# Minibinder mutants against a corrinoid adenosyltransferase from Bacteroidota

Target sequence: MKVYTKTGDGGTSSLIGGRRVRKNDVHLEIYGTLDELSSFIGLLKNQQELEKYKNELTHIQQTLVNINCIFATDDPEIAKNNSFDIKNIQFLENKIDEYEQMLPPVTDFLIPGENKSNAITNICRTICRRAERRINDLQLAEFQTAAAIYINRLSDYFFVLGRKITY

Starting binder: ESLKEELERLLQSFFRGRESTAERLARAAANSPNPEIAERFLESLREAAKRPDPRERRRAIRNAAYDFLEELQKKQRKQ

Predicted complex (target, then binder):
């Protein structure tokens, strides 16, 4: 899958479907931000303390690939095959609920970076929030709504995970 | 109170302070070319809000949102 290429002809790049866009396009910002997020999830899931979370973090990385495809175009004719599986939102909600049941009320333990794994988790959370701000700059098509909700919930997942691995 | 405002109000009370999620759902419903989907969503939210148990209420709100999103995506595929 080709998400974009630089051609050098006045700063345009390609999106899925062959449309040329300017290199500062919000879609390219979202793609790059979610790619950065996936890289930091890769770093996180390979921490020793995260071994039992590795499968769910890999599942999240796979979902981000789908989300990148969904945000790579504003053309609904191309997007019809890029539908988002709503069960992925349910997956995050279930994990957030599960981990919150195991946690005490919010305390001073929310200081970011108490250890390396907590620091990486908080980096992932803040990258999610940056991606969300870029997504807020779009006038979303209907087919993009579920994916945008996933990214919003994902930042909360990392908040709860960071507490879970610290506590 | 507009349709969008009522949807936001109902959704915000149950999405653990995530105003952007409630706003996105409400905007999608208010702007949908399929008013029947938005009307079913609003009715489901109104009924969920009447549930006295907070856990059941939150679950009902979430299920209404999931049903709405699935209906929205189904209509797009049929186009």
């Amino acid at each position: 899958m080709k998400v974009y290429t630089k051609t050098g002809d006045g700063g345009t790049s390609s999106l899925i479907g062959g449309r040329r866009v300017r290199k500062n396009d919000v879609h390219l910002e979202i793609y790059g931000t979610l790619d950065e997020l996936s890289s930091f999830i890769g770093l996180l899931k390979n921490q020793q303390e995260l071994e039992k979370y590795k499968n769910e973090l890999t599942h999240i990385q796979q979902t981000l690939v789908n989300i990148n495809c969904i945000f790579a175009t504003d053309d609904p004719e191309i997007a019809k095959n890029n539908s988002f599986d709503i069960k992925n939102i349910q997956f995050l909600e279930n994990k957030i609920d599960e981990y919150e049941q195991m946690l005490p009320p919010v305390t001073d333990f929310l200081i970011p970076g108490e250890n390396k794994s907590n620091a990486i988790t908080n980096i992932c959370r803040t990258i999610c929030r940056r991606a969300e701000r870029r997504i807020n700059d779009l006038q979303l098509a209907e087919f993009q709504t579920a994916a945008a909700i996933y990214i919003n919930r994902l930042s909360d997942y990392f908040f709860v995970l960071g507490r879970k691995i610290t506590y | 109170e507009s349709l969008k405002e009522e949807l936001e109000r109902l959704l915000q009370s149950f999405f653990r302070g995530r105003e952007s999620t409630a706003e996105r759902l409400a905007r999608a419903a208010a702007n949908s070319p399929n008013p029947e989907i938005a009307e079913r969503f609003l009715e489901s939210l109104r009924e969920a809000a009447k549930r006295p148990d907070p856990r059941e209420r939150r679950r009902a709100i979430r299920n209404a949102a999931y049903d709405f999103l699935e209906e929205l995506q189904k209509k797009q595929r049929k186009q």

All structures and binding effects here were predicted from modelled interfaces, not measured.

## Mutant 1: R16K and L72M

Binder R16 formed salt bridges with target D97 and E100, and binder L72 rested against target E142. With both mutated, computed binding held level, so the starting design stayed. K16 found no lasting partner and M72 only grazed E142. New contacts, including a hydrogen bond from binder R18 to target S155, may have compensated.

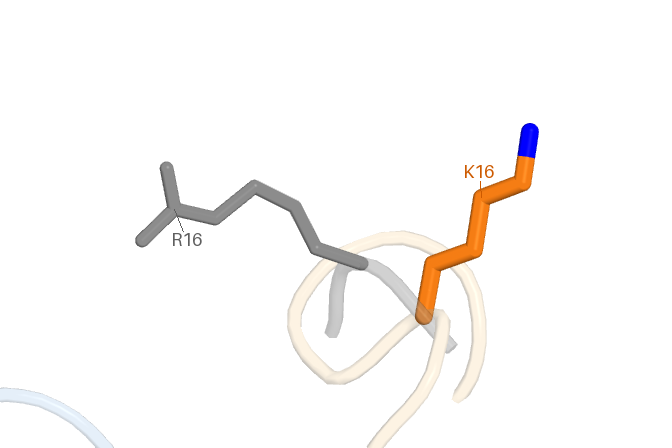
R16K, with the old binder overlaid on the new pose and no target residue near enough to draw (close-ups show old side chains gray, new ones orange and target residues blue). Throughout, dashed lines are the polar contacts of just the one model drawn; the text goes by what most predictions agree on, which may be fewer bonds.

## Mutant 2: F15Y

F15, in a binder loop, had no persistent contact with the target. Tyrosine raised computed binding, making this the best design so far. Y15 had no persistent partner either, so the contacts did not explain the gain.

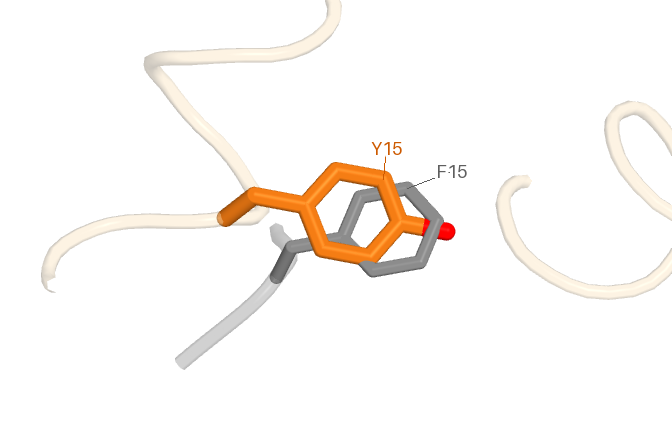
F15Y, with no target residue near enough to draw.

## Mutant 3: R18N and Y66F

Binder loop residue R18 paired with target D156, near the positive R153. Y66, on binder helix 4, lay against target I86, I89 and Q90 and hydrogen-bonded to E93. Computed binding went down, and both mutations were dropped. The pose shifted, N18 only brushed target E132 and N152, and F66 lost I89 and E93. Either mutation could have been responsible.

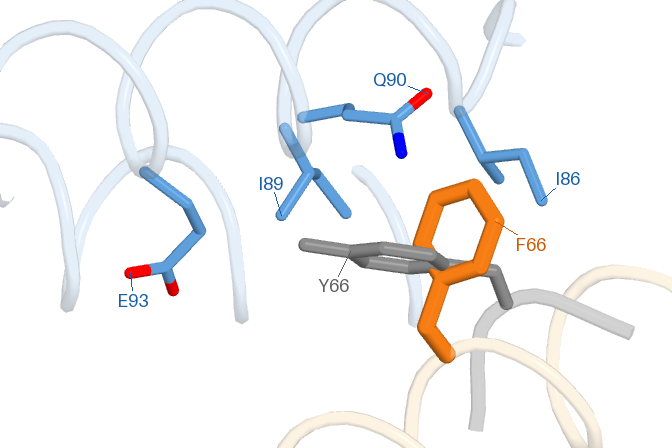
Y66F with target I86, I89, Q90 and E93.

## Mutant 4: R18E and R62A

Binder R18 bridged to target D156, while R62, on helix 4, formed salt bridges with target E93 and D97. Replacing both sent computed binding sharply down. E18 paired with target R153 but faced the negative D156, and A62 hardly reached E93. Removing positive charge beside these acidic residues probably hurt, though neither mutation was isolated.

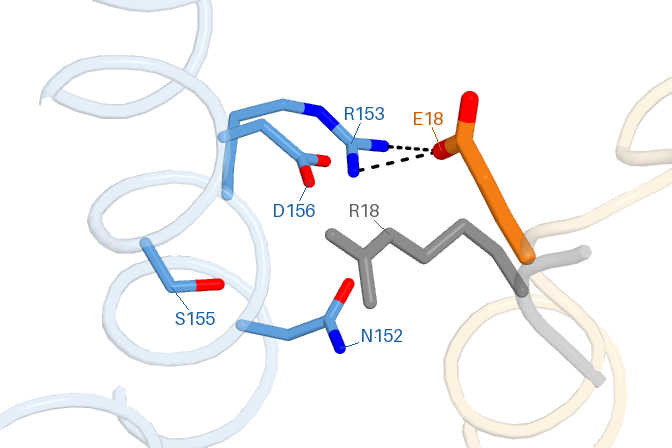
R18E with target N152, R153, S155 and D156.

## Mutant 5: T21V

T21, on binder helix 2, touched target I149 and hydrogen-bonded to N152. Computed binding scarcely moved, and threonine stayed. Similar in shape but lacking a hydroxyl, V21 simply leaned against N152, suggesting the hydrogen bond was dispensable.

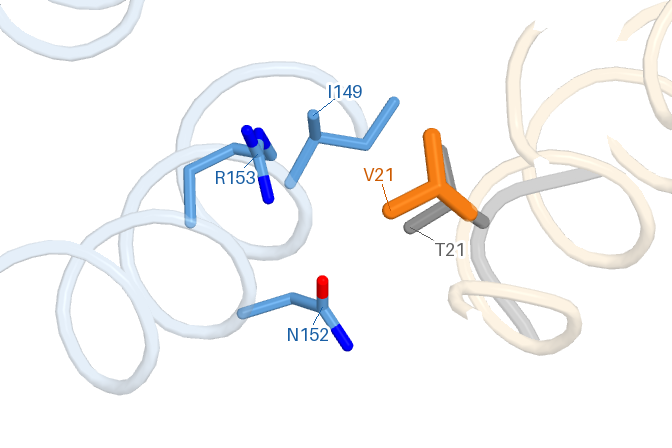
T21V with target I149, N152 and R153.

## Mutant 6: Y66H

Binder Y66 covered target I86, I89 and Q90 and bonded to E93. Histidine lowered computed binding and was not kept. H66 preserved the hydrogen bond but no longer reached I89, so the smaller, more polar ring probably suited this partly hydrophobic patch less well.

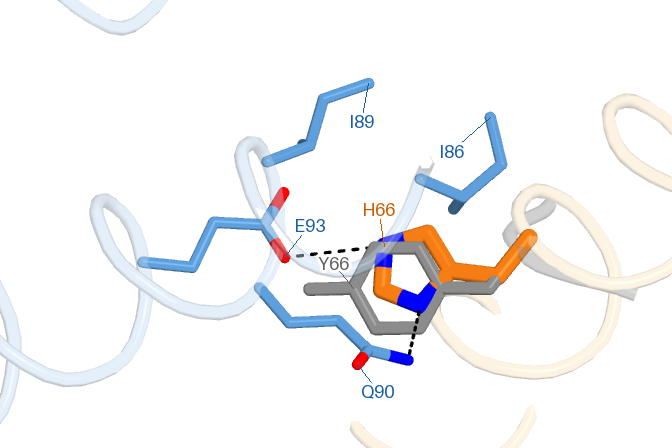
Y66H with target I86, I89, Q90 and E93.

## Mutant 7: R18Y

Binder R18 sat between attraction to target D156 and repulsion from R153. Tyrosine left computed binding about the same and was not adopted. Y18 lay against both residues and hydrogen-bonded to target E100, apparently offsetting the lost salt bridge.

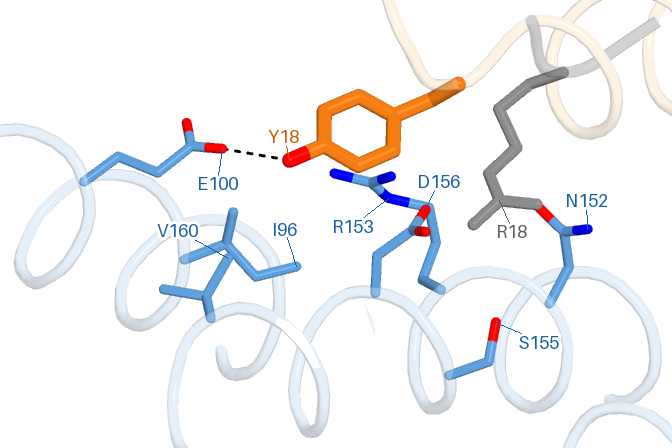
R18Y with nearby target residues, including E100, R153 and D156.

## Mutant 8: R18S and Q76S

Binder R18 paired with target D156, and Q76, late in helix 4, touched target F143. Computed binding went up, and the double mutant became the best design so far. S18 hydrogen-bonded to target N152 and D156 without placing a positive charge beside R153. S76 kept the F143 contact and added a hydrogen bond to its backbone. Either serine, or both, may have helped.

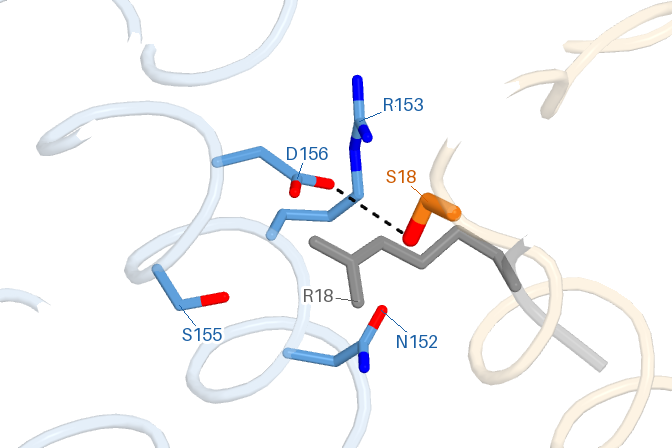
R18S with target N152, R153, S155 and D156.

## Mutant 9: L69I

L69, on binder helix 4, nestled against target I86, T145 and A146. The switch to isoleucine caused a large drop in computed binding, so leucine stayed. I69 traded T145 for I149, and binder S32, Q73 and R77 lost contacts with target E142, F84 and K80, respectively. Branching closer to the backbone may have disturbed how the helix sat.

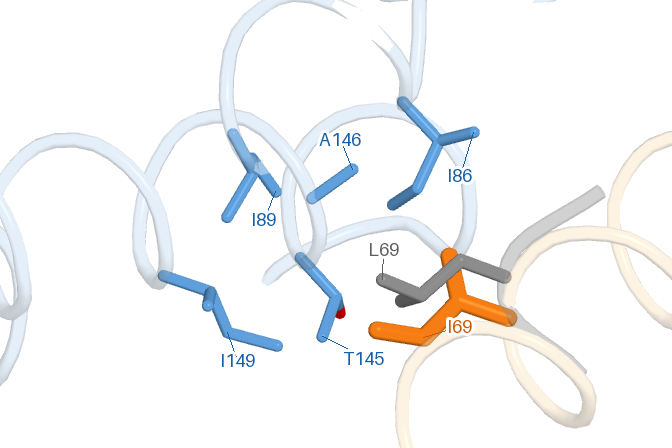
L69I with target I86, I89, T145, A146 and I149.

## Mutant 10: R62H and K75A

Binder R62 bridged to target E93 and D97, whereas binder K75 just skimmed target E142. Computed binding fell steeply, and the pair was discarded. H62 touched E93 without forming salt bridges, and A75 had no lasting contact. Losing arginine's charge seemed the likelier cause, although K75A was never tested alone.

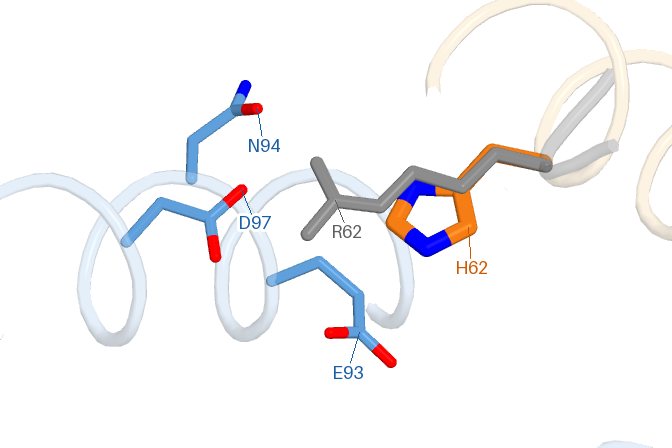
R62H with target E93, N94 and D97.

## Mutant 11: R62Y

This time binder R62, the partner of target E93 and D97, was mutated alone. Computed binding declined, and arginine was retained. Y62 touched both acidic residues but could not form salt bridges, suggesting that bulk was no substitute for charge.

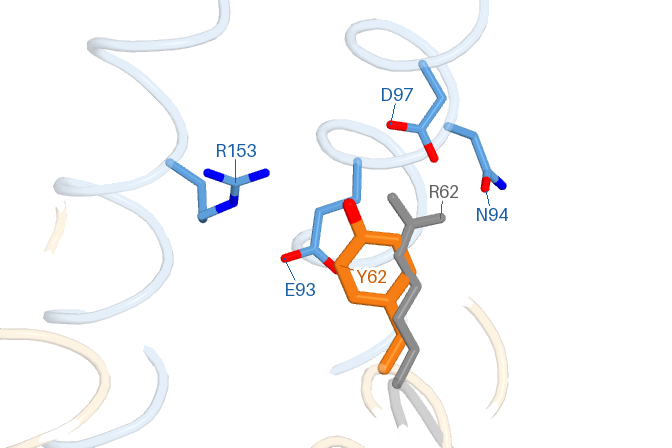
R62Y with target E93, N94, D97 and R153.

## Mutant 12: R62K

Lysine next replaced binder R62 opposite target E93 and D97. There was little change in computed binding, and the best design so far stood. K62 touched E93 and kept the D97 salt bridge. Given the alanine, histidine and tyrosine mutants, a long, positive side chain appeared to be what mattered.

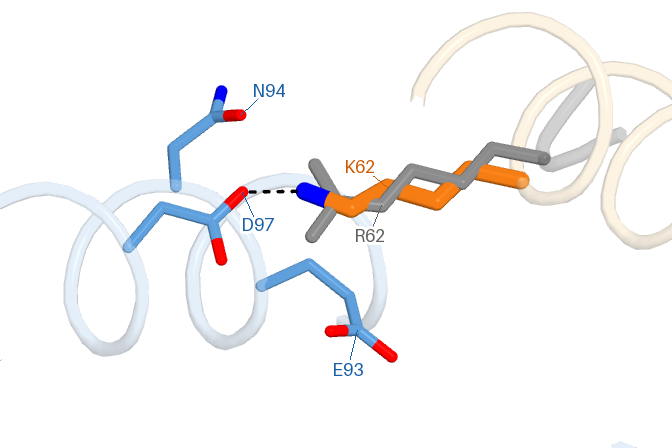
R62K with target E93, N94 and D97.

## Mutant 13: R24L and Q73H

R24, on binder helix 2, hydrogen-bonded to target N136 and lay along L140, A148 and I149. Binder Q73 touched target F84 and bonded to its backbone. Computed binding was essentially unchanged, and neither mutation was carried forward. L24 kept A148 and I149, while H73 only brushed F84. Hydrophobic contact at position 24 may have been enough.

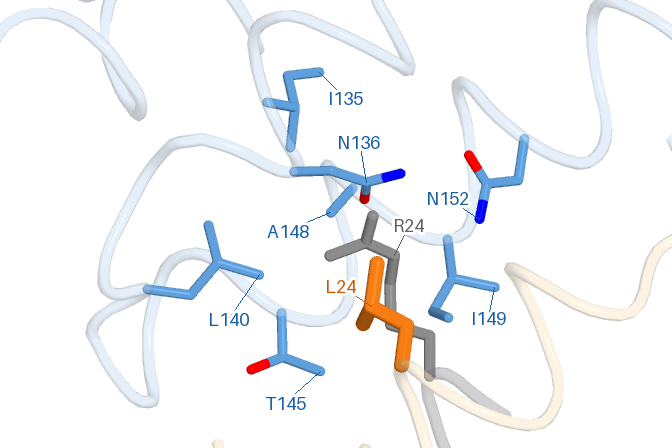
R24L with nearby target residues, including N136, L140, A148 and I149.

## Mutant 14: Y15F and S20T

Binder Y15 by now touched target R153, and S20, on helix 2, hydrogen-bonded to target E132 and N152. Together the mutations brought computed binding down and were dropped. F15 had no stable partner, and T20 touched N152 without either hydrogen bond. Undoing the earlier F15Y gain could have explained the decline, with or without a cost from S20T.

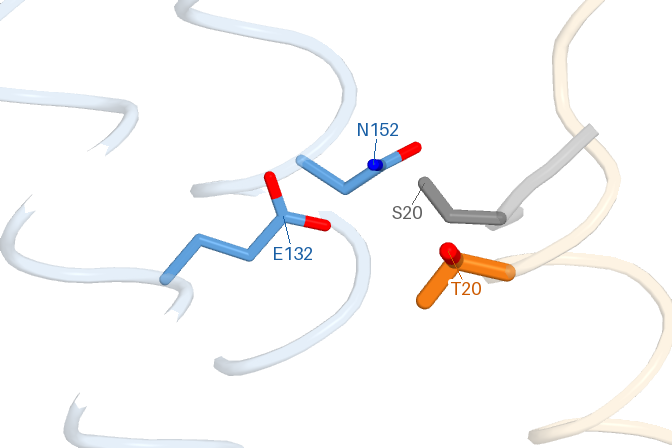
S20T with target E132 and N152.

## Mutant 15: S32T

S32, in a binder loop, hydrogen-bonded to target E142. Computed binding stayed flat, so serine remained. T32 made the same bond, and its extra methyl group seemed to add nothing.

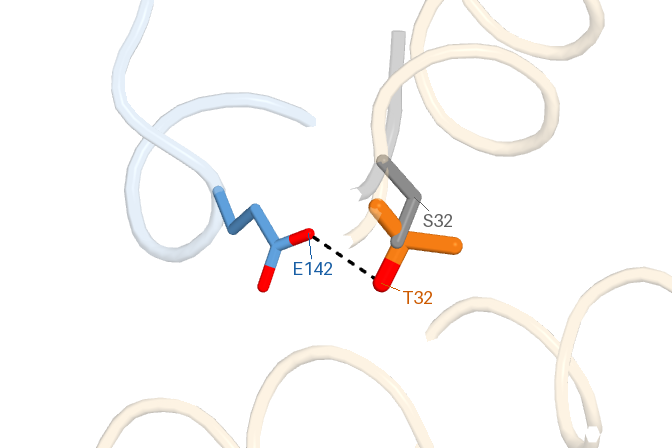
S32T with target E142.

## Mutant 16: Y66Q

Binder Y66 spanned target I86, I89, Q90 and E93, hydrogen-bonding to the last. With glutamine, computed binding went down a long way, and tyrosine stayed. Q66 retained only I86, and binder L69, Q73 and R77 also lost contacts. As with histidine, a smaller polar side chain probably could not replace the broad aromatic surface.

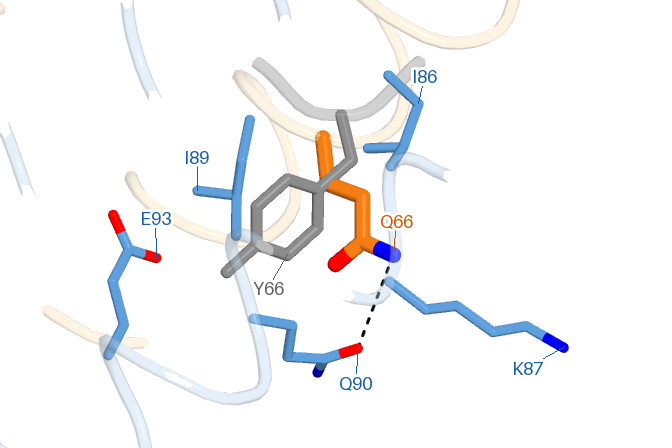
Y66Q with target I86, K87, I89, Q90 and E93.

## Mutant 17: S20R

Binder S20 hydrogen-bonded to target E132 and N152. Arginine lifted computed binding, giving a new best design so far. R20 formed salt bridges with target E132 and D156 and hydrogen-bonded to S155 and the N152 backbone. Its reach and charge likely outweighed repulsion from the adjacent target R129.

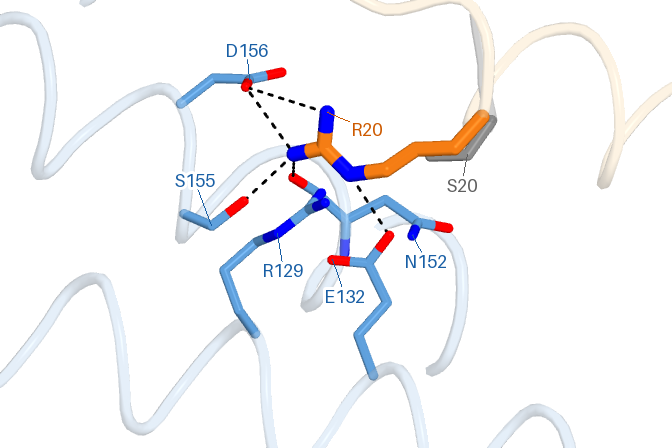
S20R with target R129, E132, N152, S155 and D156.

## Mutant 18: S76A

Binder S76 touched target F143 and hydrogen-bonded to its backbone. Alanine made no appreciable difference to computed binding and was not kept. A76 still touched F143, suggesting that the serine's hydrogen bond contributed little.

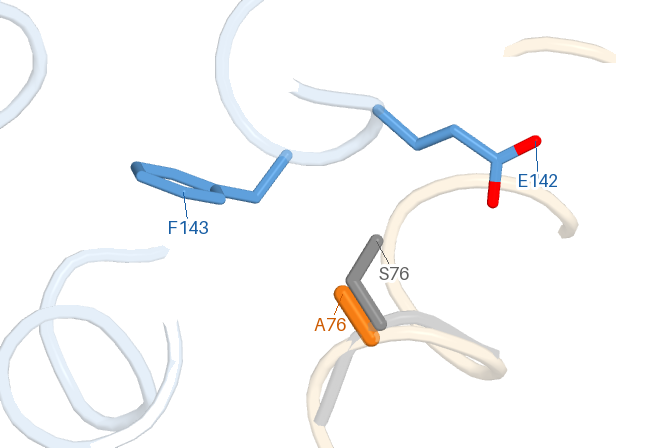
S76A with target E142 and F143.

## The final design

Mutant 17 was the best overall, carrying F15Y, R18S, S20R and Q76S. Its computed binding was far above the starting design's, and its interface was predicted with confidence.

Final binder: ESLKEELERLLQSFYRGSERTAERLARAAANSPNPEIAERFLESLREAAKRPDPRERRRAIRNAAYDFLEELQKKSRKQ

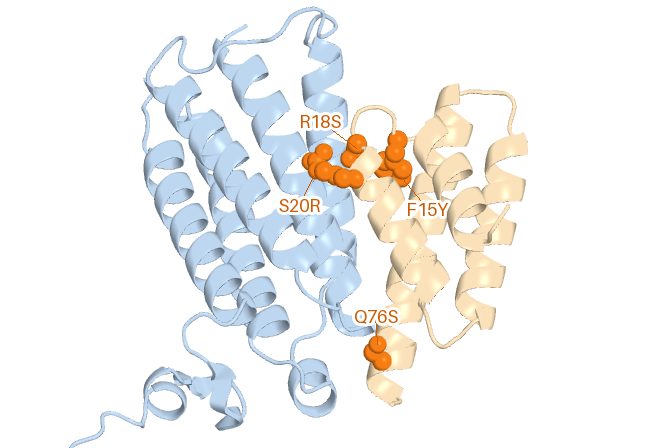
The final complex, with the target pale blue, the binder pale orange and side chains that differ from the start as orange spheres.

## What this target wants from a binder

The predictions favored long, positive side chains facing the target's acidic patches: arginine at binder position 20 for E132 and D156, and arginine or lysine at 62 for E93 and D97. On the more hydrophobic surface, they favored tyrosine at binder position 66, across target I86, I89 and Q90, and leucine at 69, against I86, T145, A146 and I149.

Tyrosine was preferred to phenylalanine at binder position 15 and hydrogen-bonded to target E93 in the final model. Serines at 18 and 76 helped as a pair, though alanine served equally well at 76. Binder positions 21 and 32 tolerated conservative swaps, as did 16 and 72 together, and the paired mutations at 24 and 73 were also neutral.

The predictions argued against removing the charge at binder position 62, putting smaller polar residues at 66, or using isoleucine at 69, where even an isomer of leucine sharply reduced computed binding.